Q: The starting design is a 70-residue minibinder against a DUF3558 domain-containing protein from Streptosporangiales.

Target: MRTPLLPVLLTAVLLATSACSSSPPPDNRPLGDVTAKPQECGLISRDAIARAIGLDDFLATGSRPGERFDRCIVRKLQSDEIGAELSITFDNPSSLSLDELEGTKQHDRGVDLPADLGPGFTAQFEGKDGLRTYAYAWTPDTRRRLSIWITPGAPGRDHRADAIEFVRQLRPILLAPSTK

Starting binder: MEYYYLEIETEKGDFRVKIPLPFPKKEKGKPIREFFFVIHLNKKGVRLFLNILVYEEDGKLYFKYDAEVQ

Predicted structure:
């Protein structure tokens, strides 16, 4: 009877070239205006995304133009892989208390944002999908929180600096003082 | 806003996450939306990292997800 079930073979023929041991060339180009058009998710520059993650072809989903921004999640076009290369989220209200934010900073050995960027920190750790780099920034009352996650990020870039630059440019838009 | 509640099993327990609706239209056969949730499990920074892909096929929604505790 029948055909072998070749499994559906995933015949992944791997030509393993070890590229992981050599340092990629530095990429010191600025992110540019992170809200420049054309945009993804109604706010985030497509060019800034591409530079931060090192991919020109990606799928971004989240908020839509004309809606209040709450998220932009960017992934590779490869349909079988799960994992966000970049995630920018805005929580209003934030579900985290200051104690939880401080506990997280200690857990990850976080580094405070530059002082002129207000309360927040960055951290890096190895996750399942490679190096994770993130920044949290919040309002002094902790009710609003901006989160930037980069996994793993474009080769040769300083991912902590990129996360900070997203915070620097997005804070006046998303974390501005409330009038009511 | 309406939510779809997705039950997720992990090594650290079962979680229910809220997935906002409605979903935007996208090209058939590709993920129509991805979610990335960071769910804090305690005040000491232990978290569940959750990536969810949503697909539409023949009028039905399908979910693939990956979860990691850190």
């Amino acid at each position: 009877m029948r055909t072998p079930l070749l499994p559906v073979l995933l015949t992944a023929v791997l030509l393993a070239t070890s590229a992981c041991s050599s340092s990629p060339p530095p990429d010191n180009r600025p992110l540019g205006d992170v809200t420049a058009k054309p945009q993804e998710c109604g706010l985030i520059s497509r060019d800034a995304i591409a530079r931060a993650i090192g991919l020109d072809d990606f799928l971004a989903t989240g908020s839509r133009p004309g809606e209040r921004f709450d998220r932009c999640i960017v992934r590779k076009l490869q349909s079988d892989e799960i994992g966000a290369e970049l995630s920018i989220t805005f929580d209003n209200p934030s579900s985290l208390s200051l104690d939880e934010l401080e506990g997280t900073k200690q857990h990850d050995r976080g580094v405070d944002l530059p002082a002129d960027l207000g309360p927040g920190f960055t951290a890096q750790f190895e996750g399942k999908d490679g190096l994770r780099t993130y920044a949290y920034a919040w309002t002094p009352d902790t009710r609003r929180r901006l989160s930037i996650w980069i996994t793993p990020g474009a080769p040769g870039r300083d991912h902590r600096a990129d996360a900070i630059e997203f915070v620097r440019q997005l804070r006046p838009i998303l974390l501005a003082p409330s009038t009511k | 806003m309406e939510y779809y509640y997705l039950e997720i099993e992990t090594e650290k327990g079962d979680f229910r996450v809220k997935i906002p609706l409605p979903f935007p239209k996208k090209e058939k056969g590709k993920p129509i939306r991805e979610f990335f949730f960071v769910i804090h499990l305690n005040k000491k920074g232990v978290r569940l990292f959750l990536n969810i892909l949503v697909y539409e096929e023949d009028g039905k929604l399908y979910f693939k997800y990956d979860a990691e505790v850190q």

How does it sit?

A: All structures and binding outcomes here come from computation rather than measurement. The binder lays its third, fourth and fifth strands across the target. On the third, Glu34 forms a salt bridge with target Arg75, while Phe36 and Val38 rest against target Trp149. On the fourth, Phe49 nestles among target Phe125, Arg132 and Trp149, and Arg47 pairs with target Asp108. On the fifth, Asp66 and Glu68 pair with target Lys128 and Arg132, respectively.

Q: What does F49Y do?

A: It is predicted to destabilize the complex. Tyrosine still meets target Phe125 and Trp149 but loses the packing against Arg132, suggesting that the added hydroxyl fits poorly here. Elsewhere, binder Ala67 gains a backbone hydrogen bond to target Lys128, while binder Glu34 loses its hydrogen bonds to target Thr61, Gly83 and Ala84.

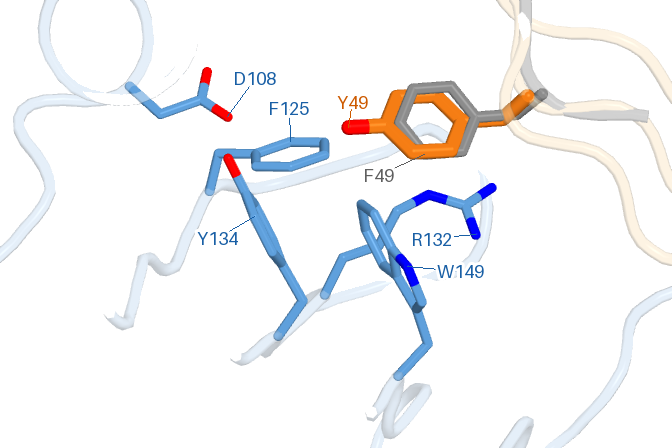
F49Y is shown with the old side chain gray, the new one orange, and target residues including Phe125, Arg132 and Trp149 blue. Here and below, any dashes link polar atoms that lie close in one sampled model; the text follows the consensus of the predictions, so the two can differ.

Q: And V17I+V38P+K44N?

A: This mutant underperforms the start in silico. Originally, Val17 has no stable target contact, Val38 touches target Trp149, and loop residue Lys44 grazes target Gly103 and His107. The mutant cannot be placed reliably. Proline lacks a backbone NH and may disrupt the third strand, but its effect is not isolated.

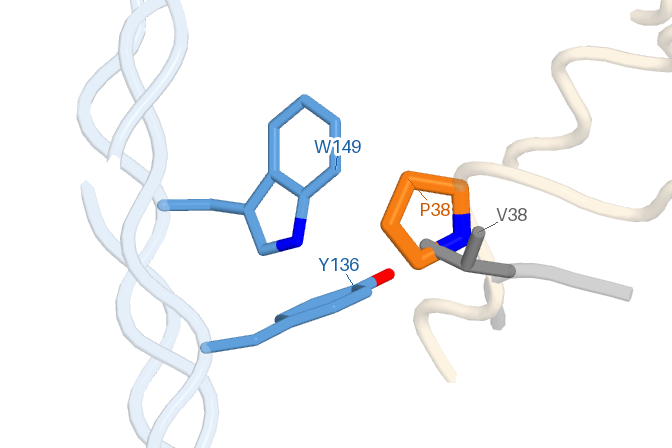
V38P is shown beside target Tyr136 and Trp149.

Q: What about R16E+K44N+N51D?

A: The calculation disfavors it. Arg16, on the second strand, has no lasting target partner, while Asn51 lies against target Ile82. Every change makes the binder more negative, and aspartate may suit that hydrophobic neighbor poorly, though there is no dependable pose to check.

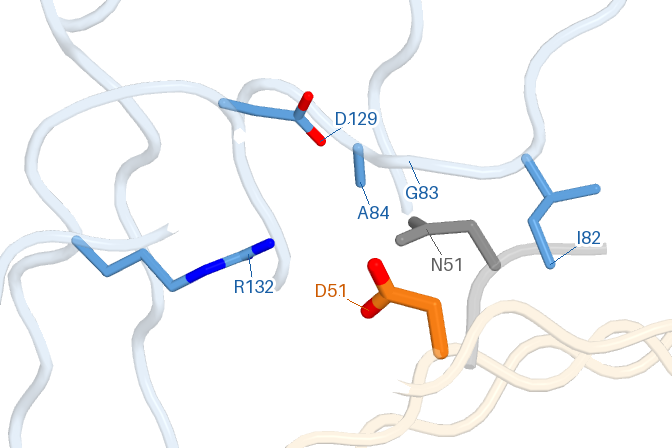
N51D is shown with target Ile82, Asp129 and Arg132.

Q: How does K43I fare?

A: It is expected to hurt. Lys43 reaches from a binder loop to Glu100 on a target helix, whereas isoleucine finds no steady partner. A long, positive side chain plausibly suits that acidic neighbor better. Binder Glu34 also loses its hydrogen bonds to target Gly83 and Ala84.

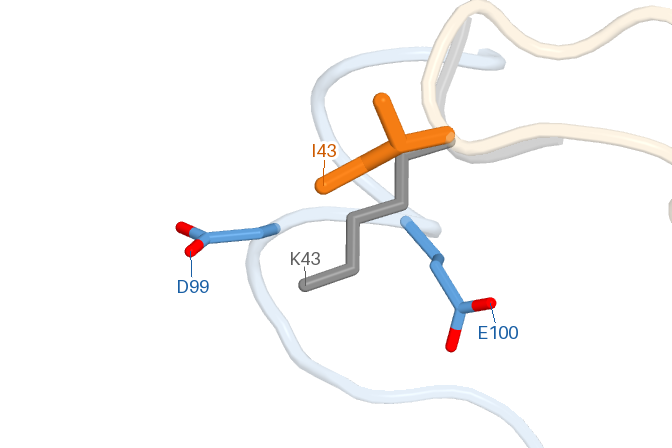
K43I is shown near target Asp99 and Glu100.

Q: And F36Y?

A: It underperforms in silico. Either ring contacts target Ile73, Ser87 and Trp149, so local packing does not explain the result. Binder Glu34 loses its bonds to the backbone of target Gly83 and Ala84 and bonds differently to Thr61, which might contribute.

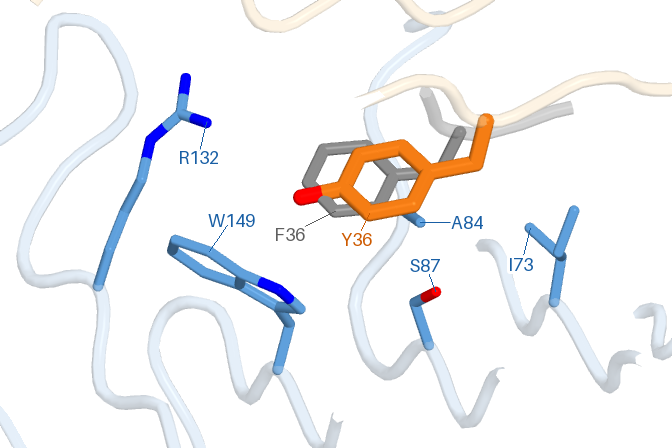
F36Y is shown among target Ile73, Ser87 and Trp149.

Q: What happens with Q70Y?

A: The calculation is essentially indifferent, so the start remains the running best. At the binder's last position, tyrosine keeps glutamine's contact with target Phe125 and adds His107. Binder Glu34 loses hydrogen bonds here too, so those losses alone do not reliably signal a setback.

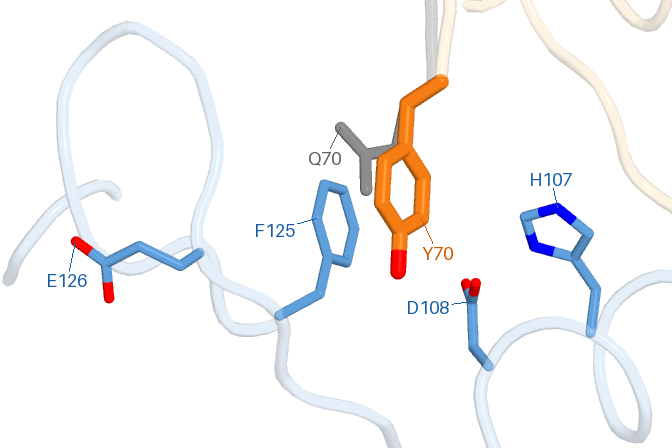
Q70Y is shown beside target His107 and Phe125.

Q: How about I32R+K43L+Y65F?

A: Together they are predicted to destabilize the complex. In the start, Ile32 only brushes target Thr61, and Tyr65 only brushes target Ile82. The new contacts are too uncertain to describe. Replacing binder Lys43 with a hydrophobic residue echoes K43I, but any of the changes could be responsible.

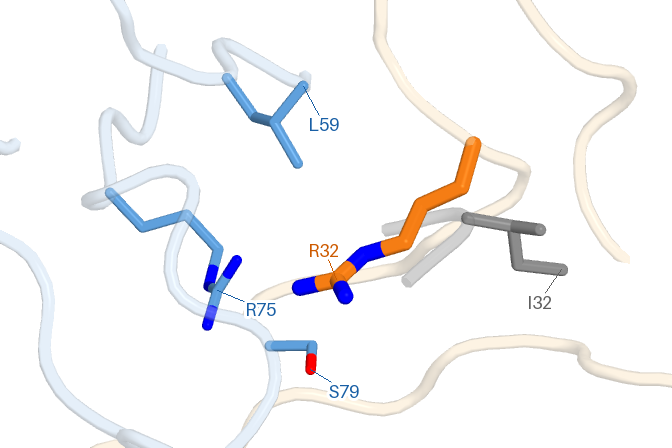
I32R is shown near target Leu59, Arg75 and Ser79, with the mutant laid onto the earlier design's pose.

Q: And E34K+F36H+D66E?

A: This combination is expected to hurt, and it yields no trustworthy pose. Lysine puts a positive charge where Glu34 pairs with target Arg75, inviting repulsion. Histidine makes the ring beside target Trp149 more polar, and glutamate lengthens the partner of target Lys128. Their effects cannot be separated.

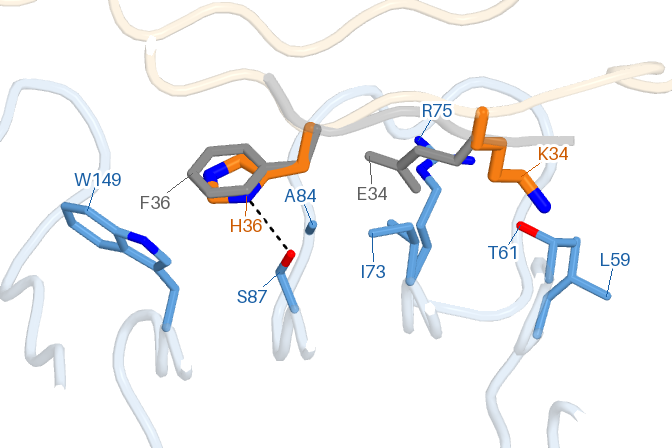
E34K+F36H is shown with target Ile73, Arg75, Ser87 and Trp149.

Q: What does K43H+F49T do?

A: It is strongly disfavored by the calculation. Both the lysine beside target Glu100 and the ring among target Phe125, Arg132 and Trp149 are replaced, and the binder's placement becomes uncertain. Threonine is probably too small to cover that largely aromatic patch, although K43H may share the cost.

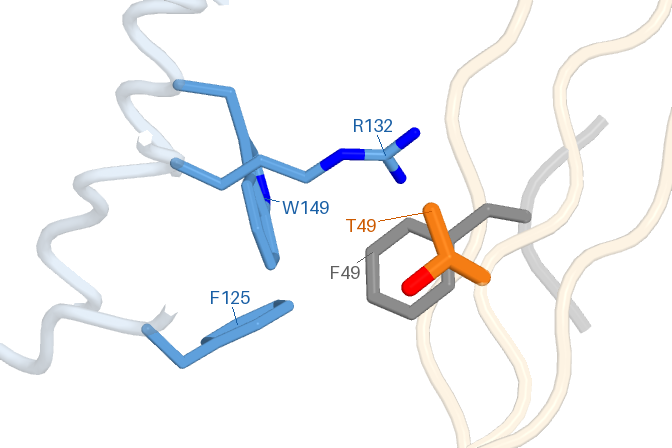
F49T is shown facing target Phe125, Arg132 and Trp149.

Q: What about R33D+E34A+H40L?

A: It outperforms the start in silico and becomes the running best. Arg33 rests on target Thr61, whereas Asp33 forms a salt bridge with target Arg71. Ala34 gives up the bridge to target Arg75 but sits against Thr61 and Ile73, with a backbone hydrogen bond to Arg71. Binder Phe35 now meets that arginine too.

Leu40 keeps histidine's contact with target Leu96 and trades hydrogen bonds to Thr104 and Tyr136 for packing against Glu100, which binder Lys43 leaves. Engaging target Arg71 plausibly helps, but no single change can take the credit.

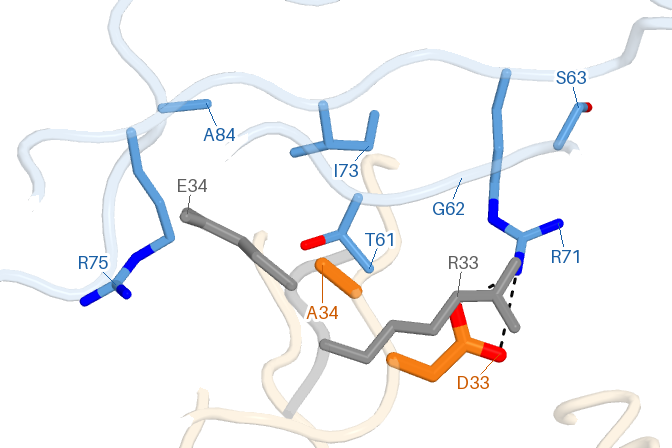
R33D+E34A is shown with target Thr61, Arg71, Ile73 and Arg75.

Q: On that design, how does F36Q+A67Q fare?

A: The pair is predicted to stabilize the complex and is carried forward. Gln36 replaces ring packing against target Ser87 and Trp149 with a hydrogen bond to Ser87. Binder position 67 only skims target Lys128 before and after. Elsewhere, the backbone of binder Pro22 bonds to target Arg64, and binder Arg47 exchanges target Thr104 and Tyr134 for Phe125. A flexible amide may meet the serine more easily than a ring can, though F36Q is never assessed alone.

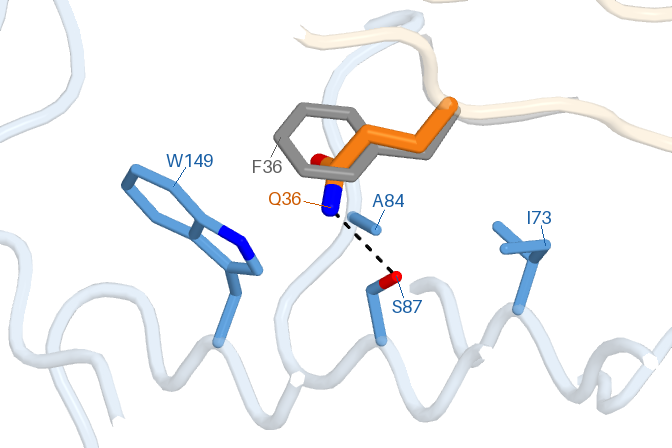
F36Q is shown near target Ser87 and Trp149.

Q: And P22L+F35H?

A: It underperforms the running best by a wide margin in silico. In the loop, Leu22 loses proline's backbone hydrogen bond to target Arg64. His35 stays against target Arg71 and even adds a hydrogen bond. Losing proline's rigidity, phenylalanine's hydrophobic face, or both may outweigh that gain.

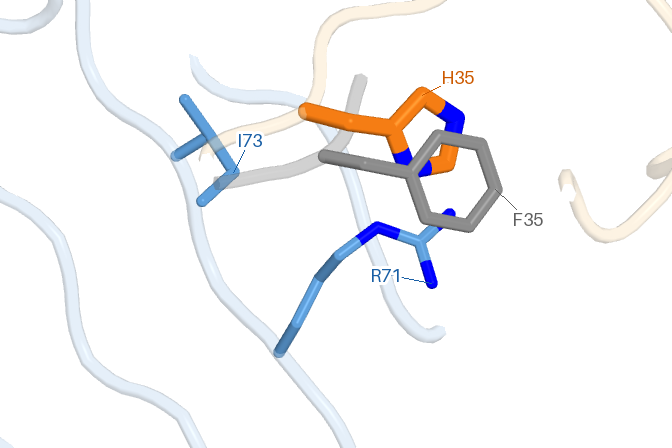
F35H is shown beside target Arg71 and Ile73.

Q: What happens with K18M?

A: The calculation favors it, making this mutant the running best. Neither lysine nor methionine at this second-strand position holds a target contact, and binder Arg47 loses its packing against target Phe125. The contacts do not explain the gain.

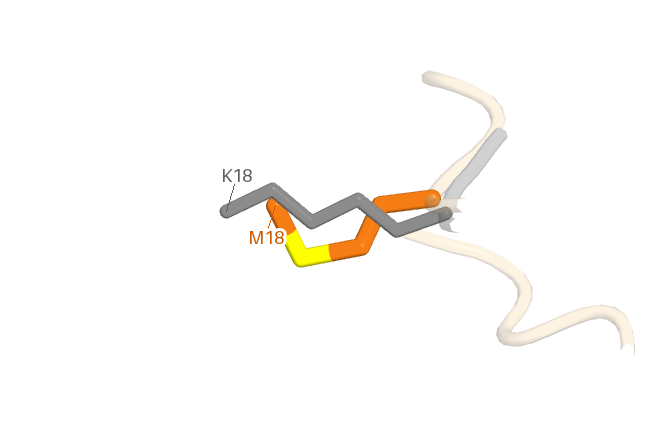
K18M is shown with no target residue close enough to draw.

Q: How about F35M?

A: It is predicted to destabilize the complex greatly. Phe35 lies against target Arg71, while methionine merely grazes target Ile73. Binder Pro20 and Pro24 also lose their packing against target Arg64, as does binder Met1 against target Glu67. A flat ring likely supports the arginine better than a flexible chain and may steady this whole edge of the interface.

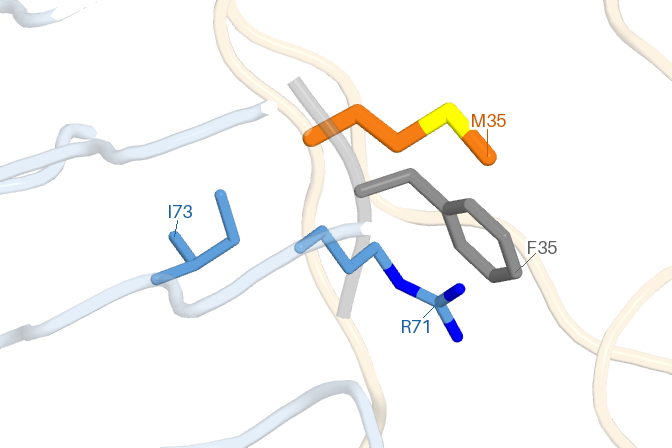
F35M is shown with target Arg71 and Ile73.

Q: And F35Y+K44N+F49E?

A: These changes are expected to hurt badly. Tyr35 keeps the contact with target Arg71 and adds a hydrogen bond, while Asn44, like lysine, stays marginal near target His107. Glu49 forms a salt bridge with target Arg132 but gives up the ring's packing, including against Phe125 and Trp149. Binder Met1 and Pro20 lose their contacts too. The other position 49 mutants suggest that losing phenylalanine contributes.

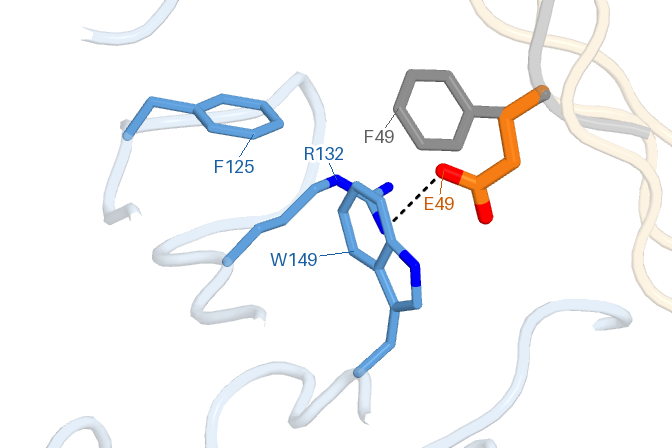
F49E is shown among target Phe125, Arg132 and Trp149.

Q: What does P22V+L40H do?

A: The calculation disfavors it heavily. The restored His40 leaves target Leu96 and Glu100 for Thr104, Tyr134, Tyr136 and Trp149, hydrogen bonding to Tyr136. Binder Asn42 gains contacts nearby. However, Val22 hardly reaches target Arg64, and binder Pro20 and Met1 release target Arg64 and Glu67. Those losses may dominate, as both mutants replacing Pro22 fare poorly, but neither isolates it.

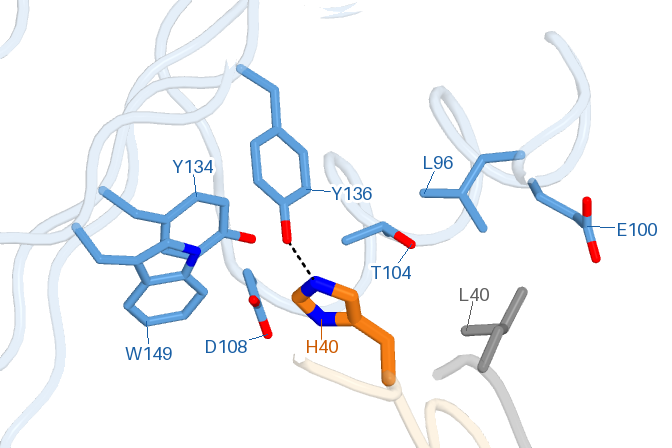
L40H is shown with target Leu96, Glu100, Thr104 and Tyr136.

Q: Which design is best overall?

A: The one carrying K18M+R33D+E34A+F36Q+H40L+A67Q, which far outperforms the start in silico and has a confidently predicted interface.

Its sequence: MEYYYLEIETEKGDFRVMIPLPFPKKEKGKPIDAFQFVILLNKKGVRLFLNILVYEEDGKLYFKYDQEVQ

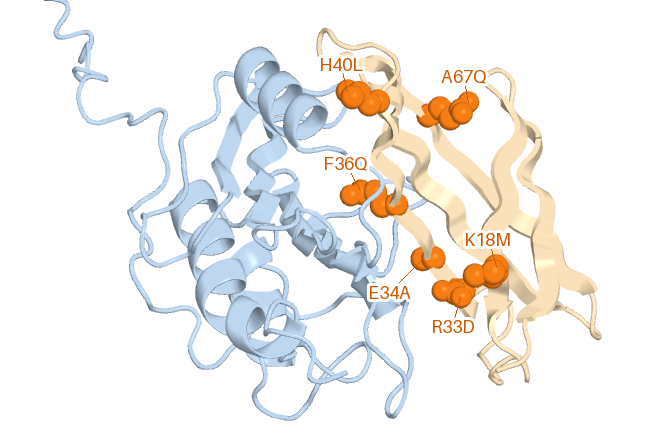
The final complex is shown with the target pale blue, the binder pale orange, and side chains that differ from the start as orange spheres.

Q: What does this target want from a binder?

A: The predictions most clearly favor phenylalanine at binder position 35, against target Arg71, and at 49, among target Phe125, Arg132 and Trp149. Within combinations, they favor acidic Asp33 and small Ala34 by target Arg71, the Gln36 amide by target Ser87, and hydrophobic Leu40 by target Leu96. Met18 is favored without an evident interface role.

Binder Pro20, Pro22 and Pro24 hold target Arg64. Binder Arg47, Asp66 and Glu68 keep complementary charges opposite target Asp108, Lys128 and Arg132, though none is probed alone.

The predictions argue against methionine at 35 and even tyrosine at 49 and, less directly, against replacing Pro22 or putting proline at 38. They also suggest that a new hydrogen bond or salt bridge does not make up for lost packing at 49 or a loosened hold on target Arg64.